Editing a minibinder against the Ixodes basic tail protein

The target is basic tail protein from Ixodes ticks, and the sequence used here may represent one domain of it. The binding site combines short helices, strands and loops, with charged side chains set among aromatic and aliphatic ones.

Target sequence: MARALFYLFVGLFGAVIGNYNDPNACGQTDYPAPGYSPSCKRQCIDGDNKTQEENYARGTFCFVKYSNDDEALYYLGHCDNGECLPDNRDAYGRPPRQWDDVYHVCEDRRRDTTVKNCTYICMKQKEKYLPREYYYGIYRNSPCKYGDGKTGICRSGLCESPDLFPPIDKGPMTP

Starting minibinder, 75 residues: MLEELLEALEKAKNEEESRKAARELVKYMLKKYKGEDPKKIYREIIDQVEKKIPASKQEPSAIQVKFVFKELVKQ

Here is the predicted structure of the unmutated complex.
Amino acid sequence: MARALFYLFVGLFGAVIGNYNDPNACGQTDYPAPGYSPSCKRQCIDGDNKTQEENYARGTFCFVKYSNDDEALYYLGHCDNGECLPDNRDAYGRPPRQWDDVYHVCEDRRRDTTVKNCTYICMKQKEKYLPREYYYGIYRNSPCKYGDGKTGICRSGLCESPDLFPPIDKGPMTP
Amino acid sequence: MLEELLEALEKAKNEEESRKAARELVKYMLKKYKGEDPKKIYREIIDQVEKKIPASKQEPSAIQVKFVFKELVKQ
Repeated sequence: MARALFYLFVGLFGAVIGNYNDPNACGQTDYPAPGYSPSCKRQCIDGDNKTQEENYARGTFCFVKYSNDDEALYYLGHCDNGECLPDNRDAYGRPPRQWDDVYHVCEDRRRDTTVKNCTYICMKQKEKYLPREYYYGIYRNSPCKYGDGKTGICRSGLCESPDLFPPIDKGPMTP
Repeated sequence: MLEELLEALEKAKNEEESRKAARELVKYMLKKYKGEDPKKIYREIIDQVEKKIPASKQEPSAIQVKFVFKELVKQ
């Protein structure tokens, strides 16, 4: 008896304060899948049943890709005010970083042609009714666009300068 | 030992732990190969990351190694 009345009041307050889980409703600013979001903006339906645009929560992991290639990553980043800011570091290393293994699910790759980023994005979808999940992978030992017309080499997902990684290392170092 | 330093880098749960582990690894390698070209030492450290660090943590670990290496070599 009392428990049923309690649920009735909670249900009424829930409906009044809009605690139902419509994934399209405005205010649902958490990105609903693991991995990286393809955008820092989402379309949502407001209380007047009208389509609006809102930002995903600040710090949401995100990515930007080149053109129409689904896997050609421009950069990984995090959302701030509706923009996917690239992961940058100053001396204090302050943007958020992904440390959970779930972010690096894609297989390692190697290419003979110059890549613009030593990381790439891949899409996974467990079931058609579930959100698409985006993860990153790395290019190993692949030529990469270093800058100023130079070609670098991908090492551990970073485009390394040919000055730091010369093409020839004739033997092991002596301790 | 090198294996213990790489294990600490692998097990880091955040940027602070990762940077701390990377600093100890870089310091060890700079001391072990004192007199070698610093670029060769850096390359060897990255080779070790690629060999021993799980693929899922290689890129974030390499970022910390690169940052710390630049910091320590410029001193």

The binder meets the target mainly through helices 3 and 4. In helix 3, binder Asp47 and Glu50 form salt bridges with target Arg155. Helix 4 lies against target Trp99 and Leu158, and its Lys66 pairs with target Glu160.

All structures are computed, as is every verdict on whether an edit strengthens, weakens or maintains binding; nothing is measured. Each design is made from the best one so far, called the template.

1. The first design, p.Glu15Pro + p.Asp47Leu, is about as good a predicted binder as the start, which remains the template. In helix 2, proline gives up a salt bridge with target Arg89 and a contact with Gly93, settling against Trp99 instead. In helix 3, leucine trades the salt bridge with target Arg155 for contact with Phe165. The new nonpolar contacts may roughly repay the lost charge pairs.

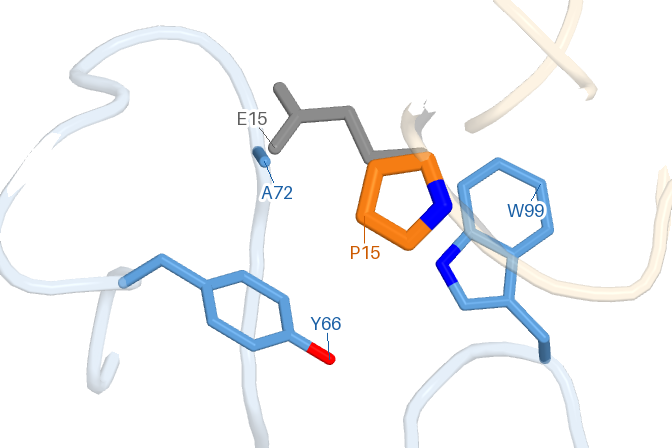
The edit p.Glu15Pro near target Tyr66, Ala72 and Trp99, with the old binder laid onto the new pose, the old side chain gray, the new one orange and target residues blue. Throughout, dashed lines are the polar contacts of just the one model drawn; the text counts only contacts that most of the models share.

2. With p.Asn14Asp + p.Ala55Ser, the design is a better predicted binder and becomes the template. Binder position 14, in a loop, only grazes target Trp99 before and after. In helix 4, Ala55 merely brushes target Asp108 and Arg140, whereas serine adds a hydroxyl that hydrogen bonds to Asp108. That bond is the likelier source of the gain, although the edits are not tested separately.

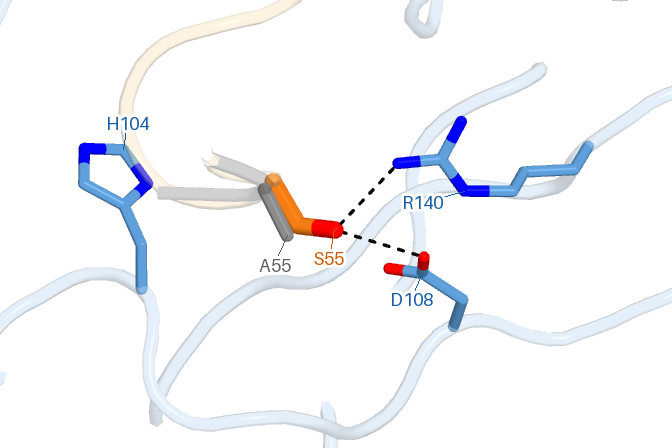
The edit p.Ala55Ser beside target His104, Asp108 and Arg140.

3. The pair p.Glu59Asp + p.Lys66Ala gives a much poorer predicted binder and is dropped. Both positions lie in helix 4. In the template, Glu59 forms a salt bridge with target Arg97 and hydrogen bonds to Tyr136 and, backbone to backbone, Ser156, while binder Lys66 pairs with target Glu160. Aspartate keeps the charge but shortens the reach, and alanine cannot form a salt bridge. Either could matter, but the complex cannot be modelled reliably enough to tell.

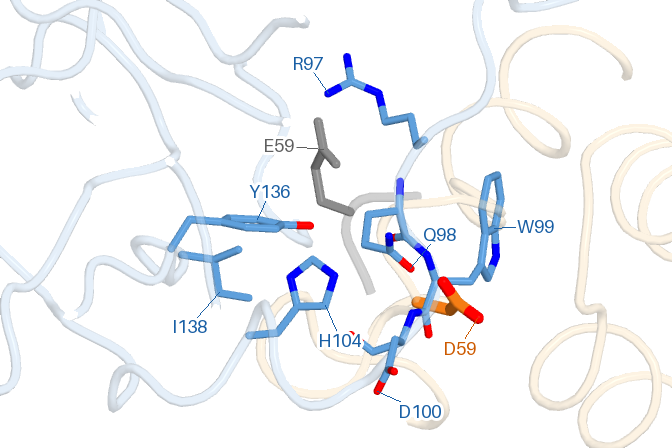
The edit p.Glu59Asp, laid onto the template's pose, near target Arg97, Trp99 and Tyr136.

4. Combining p.Glu15Gln + p.Ala62Gly makes a far poorer predicted binder, so the template stands. In this template Glu15 only skims the target around Pro95, while Ala62 in helix 4 rests on target Leu158. The edited binder has no dependable placement. Glycine removes the contacting methyl group and tends to destabilize helices, which makes it the more plausible culprit.

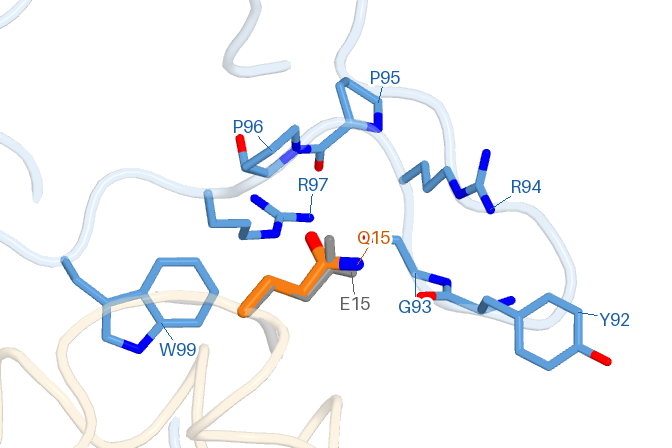
The edit p.Glu15Gln, laid onto the template's pose, near target Gly93, Pro95 and Trp99.

5. The design carrying p.Arg19Ile + p.Lys57Ile is a much poorer predicted binder and is set aside. Arg19 in helix 2 donates a hydrogen bond to the backbone of target Tyr92; an isoleucine side chain cannot, and it finds no lasting contact. Position 57 in helix 4 stays at the fringe of target Trp99 and Asp101. Binder Ile46 also loses contact with target Arg155, suggesting that the disturbance spreads beyond the missing bond.

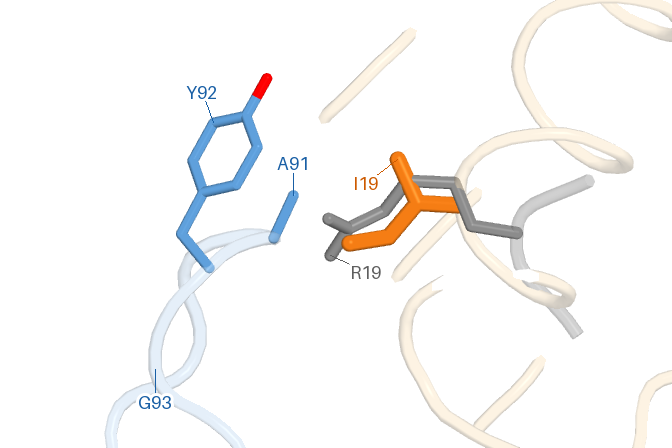
The edit p.Arg19Ile beside target Ala91, Tyr92 and Gly93.

6. Next, p.Glu59Gly + p.Phe67Lys yields a far poorer predicted binder, and neither edit is kept. Glycine removes the side chain that reaches target Arg97 and Tyr136. Further along helix 4, lysine puts a charge where the ring of Phe67 lies against target Ala91 and Tyr92. No trustworthy pose emerges, so lost contacts and a looser helix are only possible explanations.

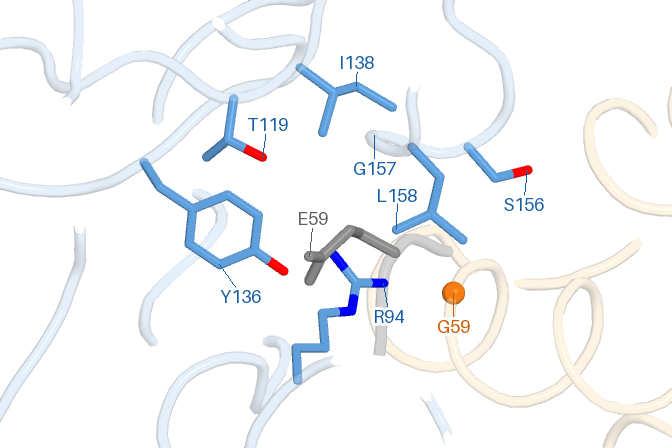
The edit p.Glu59Gly among target Thr119, Tyr136, Ser156 and Gly157.

7. Introducing p.Glu15Pro + p.Glu59Val produces a better predicted binder, and both edits enter the template. Pro15 sits against target Pro95, which the glutamate only brushed. Val59 abandons the polar network of Glu59, including the salt bridge with target Arg97, and nestles against Trp99 and Tyr136. Binder Ser55 gains a backbone hydrogen bond to target His104, while binder Glu50 loses its bond to the target's Ser156 backbone. A compact nonpolar side chain plausibly suits the two aromatic rings and avoids the cost of stripping water from a charge, though proline may share the credit.

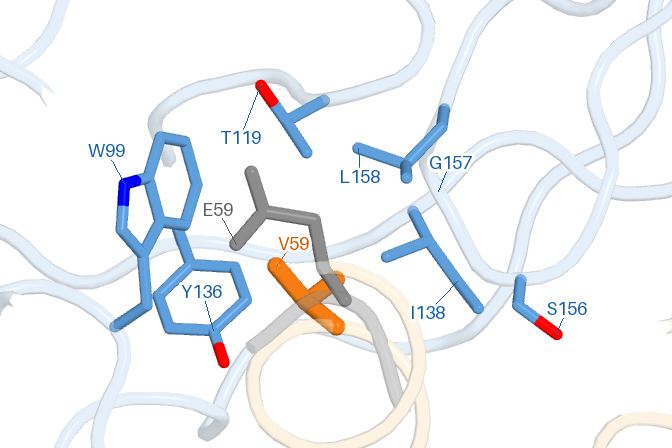
The edit p.Glu59Val among target Trp99, Thr119, Tyr136 and Ile138.

8. With p.Ser55Glu + p.Pro60Glu, both in helix 4, the result is a much poorer predicted binder, and the template is unchanged. Ser55 hydrogen bonds to target Asp108 and Arg140. Glutamate loses both bonds, keeps the backbone bond to His104 and brings a negative charge close to Asp108. Binder Glu60 retains the proline's contact with target Trp99 and adds Leu76. Repulsion at position 55 is the most visible candidate for the loss.

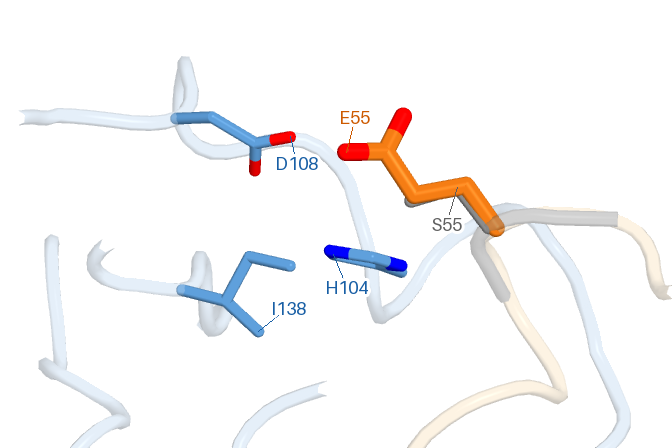
The edit p.Ser55Glu near target His104, Asp108 and Ile138, with the old binder laid onto the new pose.

9. The edits p.Lys39Asp + p.Pro60Arg leave a comparable predicted binder and are not carried forward. Position 39 in helix 3 touches target Leu164 with either charge. Arg60 stays against target Trp99 and adds a salt bridge with Asp100, while binder Glu50 and Ser56 gain hydrogen bonds. These additions bring no clear benefit, perhaps because water competes well for polar groups at a protein surface.

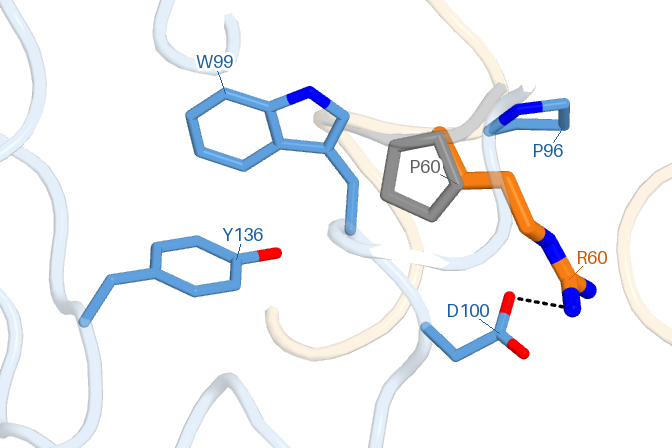
The edit p.Pro60Arg beside target Pro96, Trp99 and Asp100.

10. Pairing p.Lys39Trp + p.Ala62Asn gives a far poorer predicted binder, which is discarded. Tryptophan keeps the contact with target Leu164. Asparagine loses the alanine's contact with target Leu158 and hydrogen bonds to Ser156, as binder Glu50 now does too. Together with design 4, this suggests that position 62 needs a small nonpolar side chain against Leu158, a fit that extra hydrogen bonds do not replace. Neither design isolates that position, however.

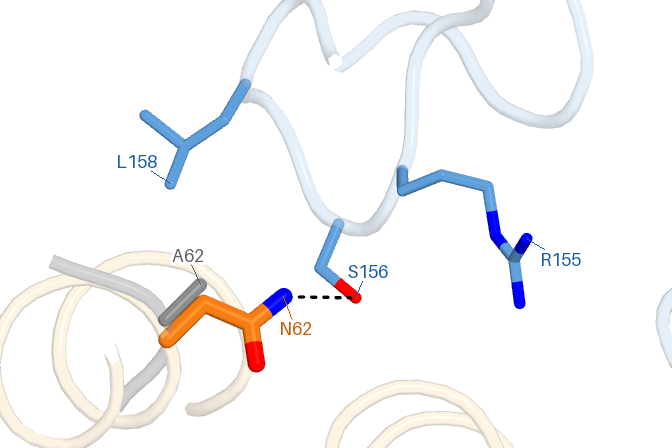
The edit p.Ala62Asn beside target Arg155, Ser156 and Leu158.

11. The design with p.Ser55Asn + p.Gln58Lys is a much poorer predicted binder than the template, which is retained. Asn55 still bonds to target His104 and Asp108, but not to Arg140. Gln58 in helix 4 hydrogen bonds to target Arg140 and Ser156; lysine loses both bonds and sets a positive charge beside the arginine. The salt bridges of binder Glu50 and Lys66 also disappear, so local repulsion may be unsettling the wider interface.

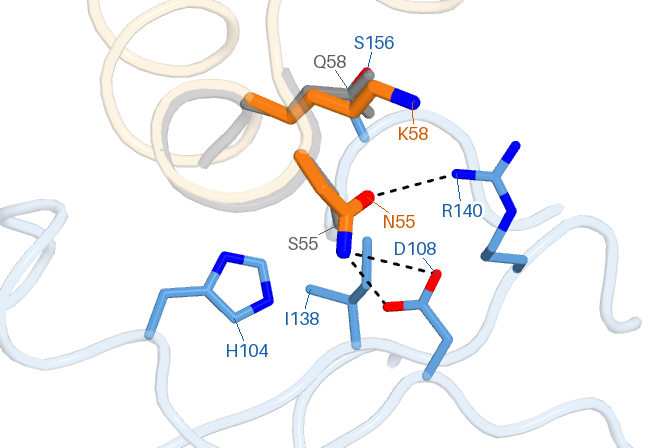
The edits p.Ser55Asn + p.Gln58Lys near target His104, Asp108, Arg140 and Ser156.

12. Making p.Glu50Arg + p.Gln64Phe results in a far poorer predicted binder, and both edits are dropped. In the template, Glu50 lies along target Arg155 and pairs with its charge, whereas Gln64 in helix 4 scarcely reaches target Pro96. The new complex is too uncertain to read, but an arginine facing Arg155 would be expected to turn attraction into repulsion.

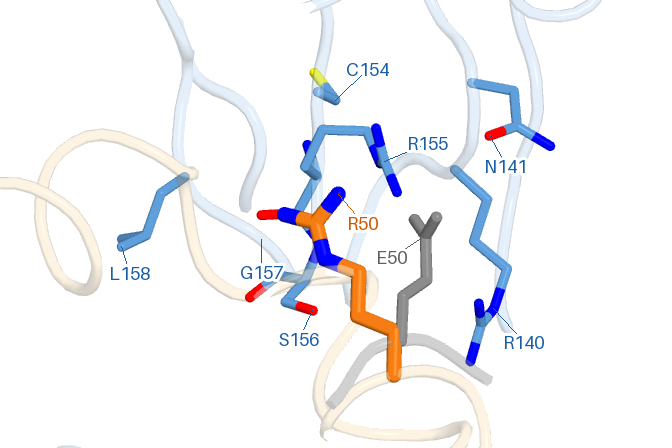
The edit p.Glu50Arg, laid onto the template's pose, near target Arg140, Arg155 and Ser156.

13. With p.Lys39Arg + p.Glu50Lys, the design is a much poorer predicted binder and is not kept. The first edit conserves the positive charge next to target Leu164, and the second reverses the charge facing target Arg155. Again no reliable pose is found. Two designs with different companion edits now point to the same inference, that a positive residue at binder position 50 is unwelcome.

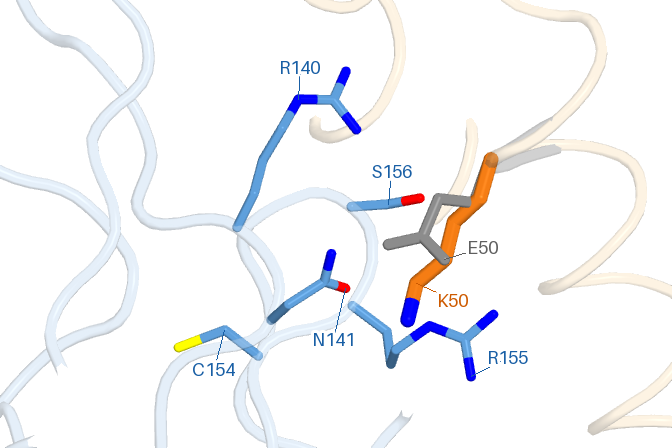
The edit p.Glu50Lys, laid onto the template's pose, near target Arg140, Arg155 and Ser156.

14. In helix 4, p.Ser56Ala + p.Gln58Asp makes a far poorer predicted binder, leaving the template in place. Ala56 touches target Asp101 just as serine does. Asp58 gains a salt bridge with target Arg140 and a hydrogen bond to His104, but lets go of Ser156, and binder Ser55 loses its own bond to Arg140. A complementary charge on a shorter side chain may be a poor exchange for the network around glutamine.

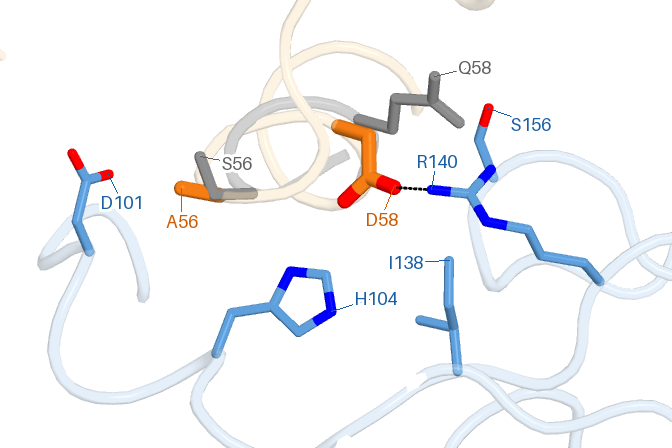
The edits p.Ser56Ala + p.Gln58Asp near target Asp101, His104, Arg140 and Ser156.

15. The combination p.Gln58Glu + p.Lys66Ile is a poorer predicted binder and is passed over. Glutamate, as long as glutamine, keeps the bond to target Ser156 while forming a salt bridge with Arg140. Ile66 exchanges the salt bridge with target Glu160 for nonpolar contacts with Phe165, Pro166 and Ile168. Meanwhile binder Ser55 loses its bond to target Arg140, and binder Ala62 parts from target Leu158. The losses appear to outweigh the gains, though the cost cannot be assigned to one edit.

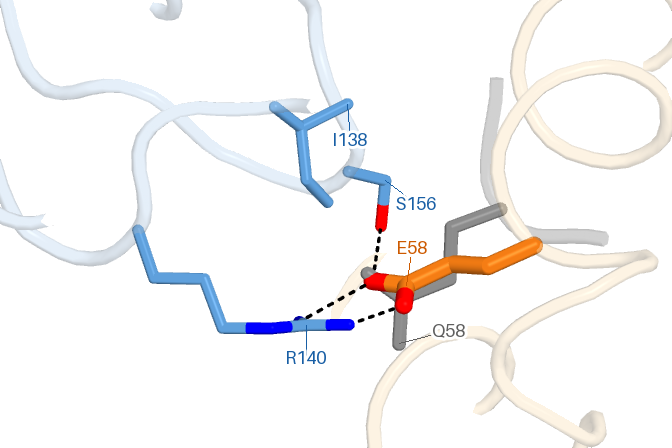
The edit p.Gln58Glu beside target Ile138, Arg140 and Ser156.

16. Applying p.Asp14Ile + p.Ser61Ala gives a better predicted binder, which becomes the template. The loop residue Asp14 only brushes target Arg97, and isoleucine makes no persistent contact; nor does position 61 in helix 4, before or after. The one gain is a backbone hydrogen bond between binder Ser56 and target His104. Contacts at the edited positions do not explain the result, though alanine's preference for helices may steady helix 4.

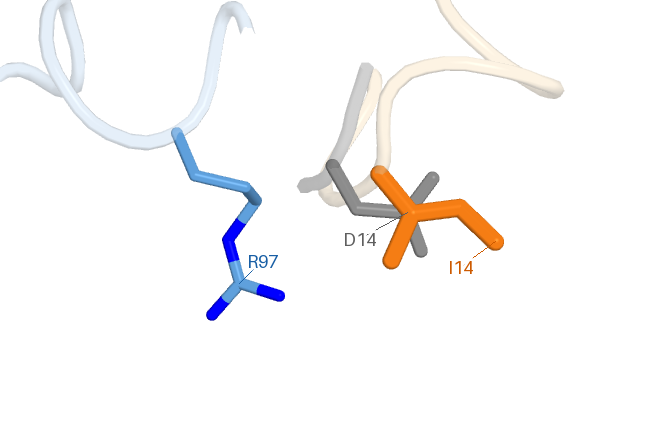
The edit p.Asp14Ile near target Arg97.

17. The edits p.Lys57Arg + p.Val59Met make a poorer predicted binder and are left behind. Arg57 keeps the lysine's contact with target Asp101, adding a salt bridge to it and a hydrogen bond to the Trp99 backbone. Met59 still meets target Tyr136, but leaves Trp99 for Thr119 and Gly157, and the binder shifts on the target. The longer side chain may fit less neatly than valine, or the arginine may draw the helix out of position.

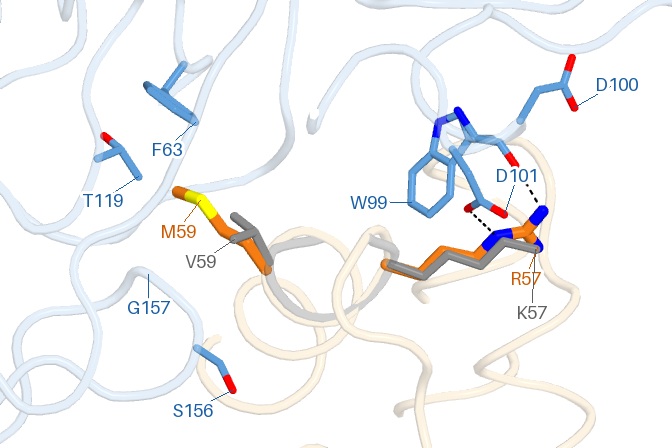
The edits p.Lys57Arg + p.Val59Met near target Trp99, Asp101, Thr119 and Gly157, with the old binder laid onto the new pose.

18. With p.Tyr42Phe + p.Phe69Tyr, the design is a poorer predicted binder, so the template holds. In helix 3, Phe42 keeps the ring contacts with target Glu160 and Phe165 and adds Leu164, but lacks the hydroxyl that bonds to Glu160. Position 69 in helix 4 goes from no lasting contact to a glancing one with target Leu164. The lost hydrogen bond is the simplest explanation, although Tyr69 could also affect the binder's own fold.

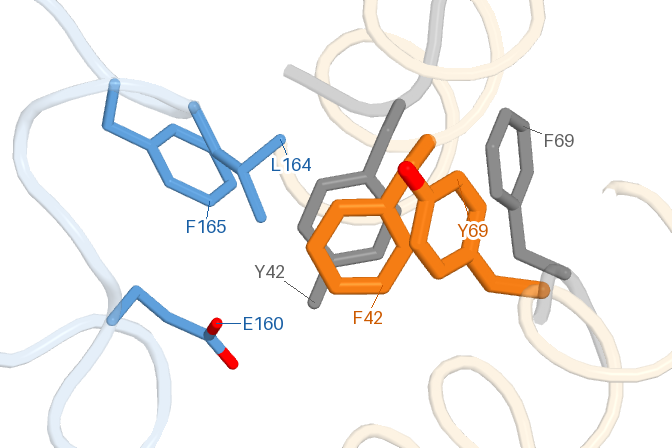
The edits p.Tyr42Phe + p.Phe69Tyr near target Glu160, Leu164 and Phe165.

The best overall is design 16, a far better predicted binder than the start, with a confidently modelled interface. Relative to the starting sequence it carries p.Asn14Ile + p.Glu15Pro + p.Ala55Ser + p.Glu59Val + p.Ser61Ala.

Final sequence: MLEELLEALEKAKIPEESRKAARELVKYMLKKYKGEDPKKIYREIIDQVEKKIPSSKQVPAAIQVKFVFKELVKQ

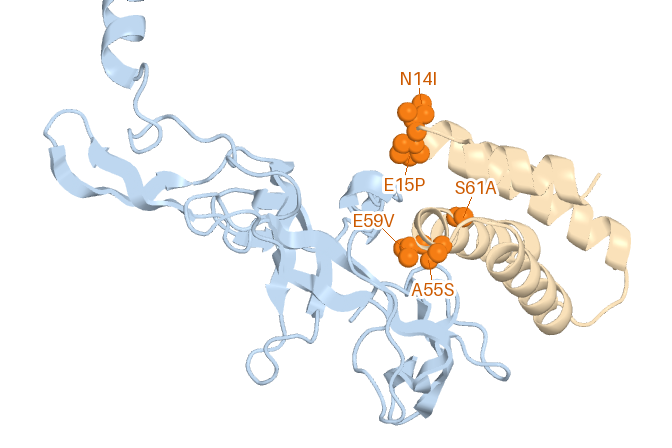
The whole final complex, with the target pale blue, the binder pale orange and the side chains that differ from the start as orange spheres.

The predictions favor a binder whose helix 4 presents compact nonpolar side chains to the target's hydrophobic patch. Binder Val59, Pro60 and Ile63 gather around target Trp99, with the valine also meeting target Tyr136, and binder Ala62 fits against target Leu158. Near the start of that helix, neutral hydrogen bonding residues are preferred: binder Ser55 for target His104 and Arg140, and binder Gln58 for target Arg140 and Ser156.

Around this centre, the favored designs keep their polar anchors. Acidic binder residues Asp47 and Glu50 face target Arg155, binder Lys66 and the Tyr42 hydroxyl hold target Glu160, and binder Arg19 reaches the backbone of target Tyr92.

Because the edits come in pairs, advice on any single position remains an inference. On the binder, the predictions argue against a positive charge at position 50, an acid at 55, either charge at 58, glycine at 59 or 62, and a larger polar residue at 62. They also give little reason to add salt bridges for their own sake, especially where a close nonpolar fit or an existing hydrogen bond network would be disturbed.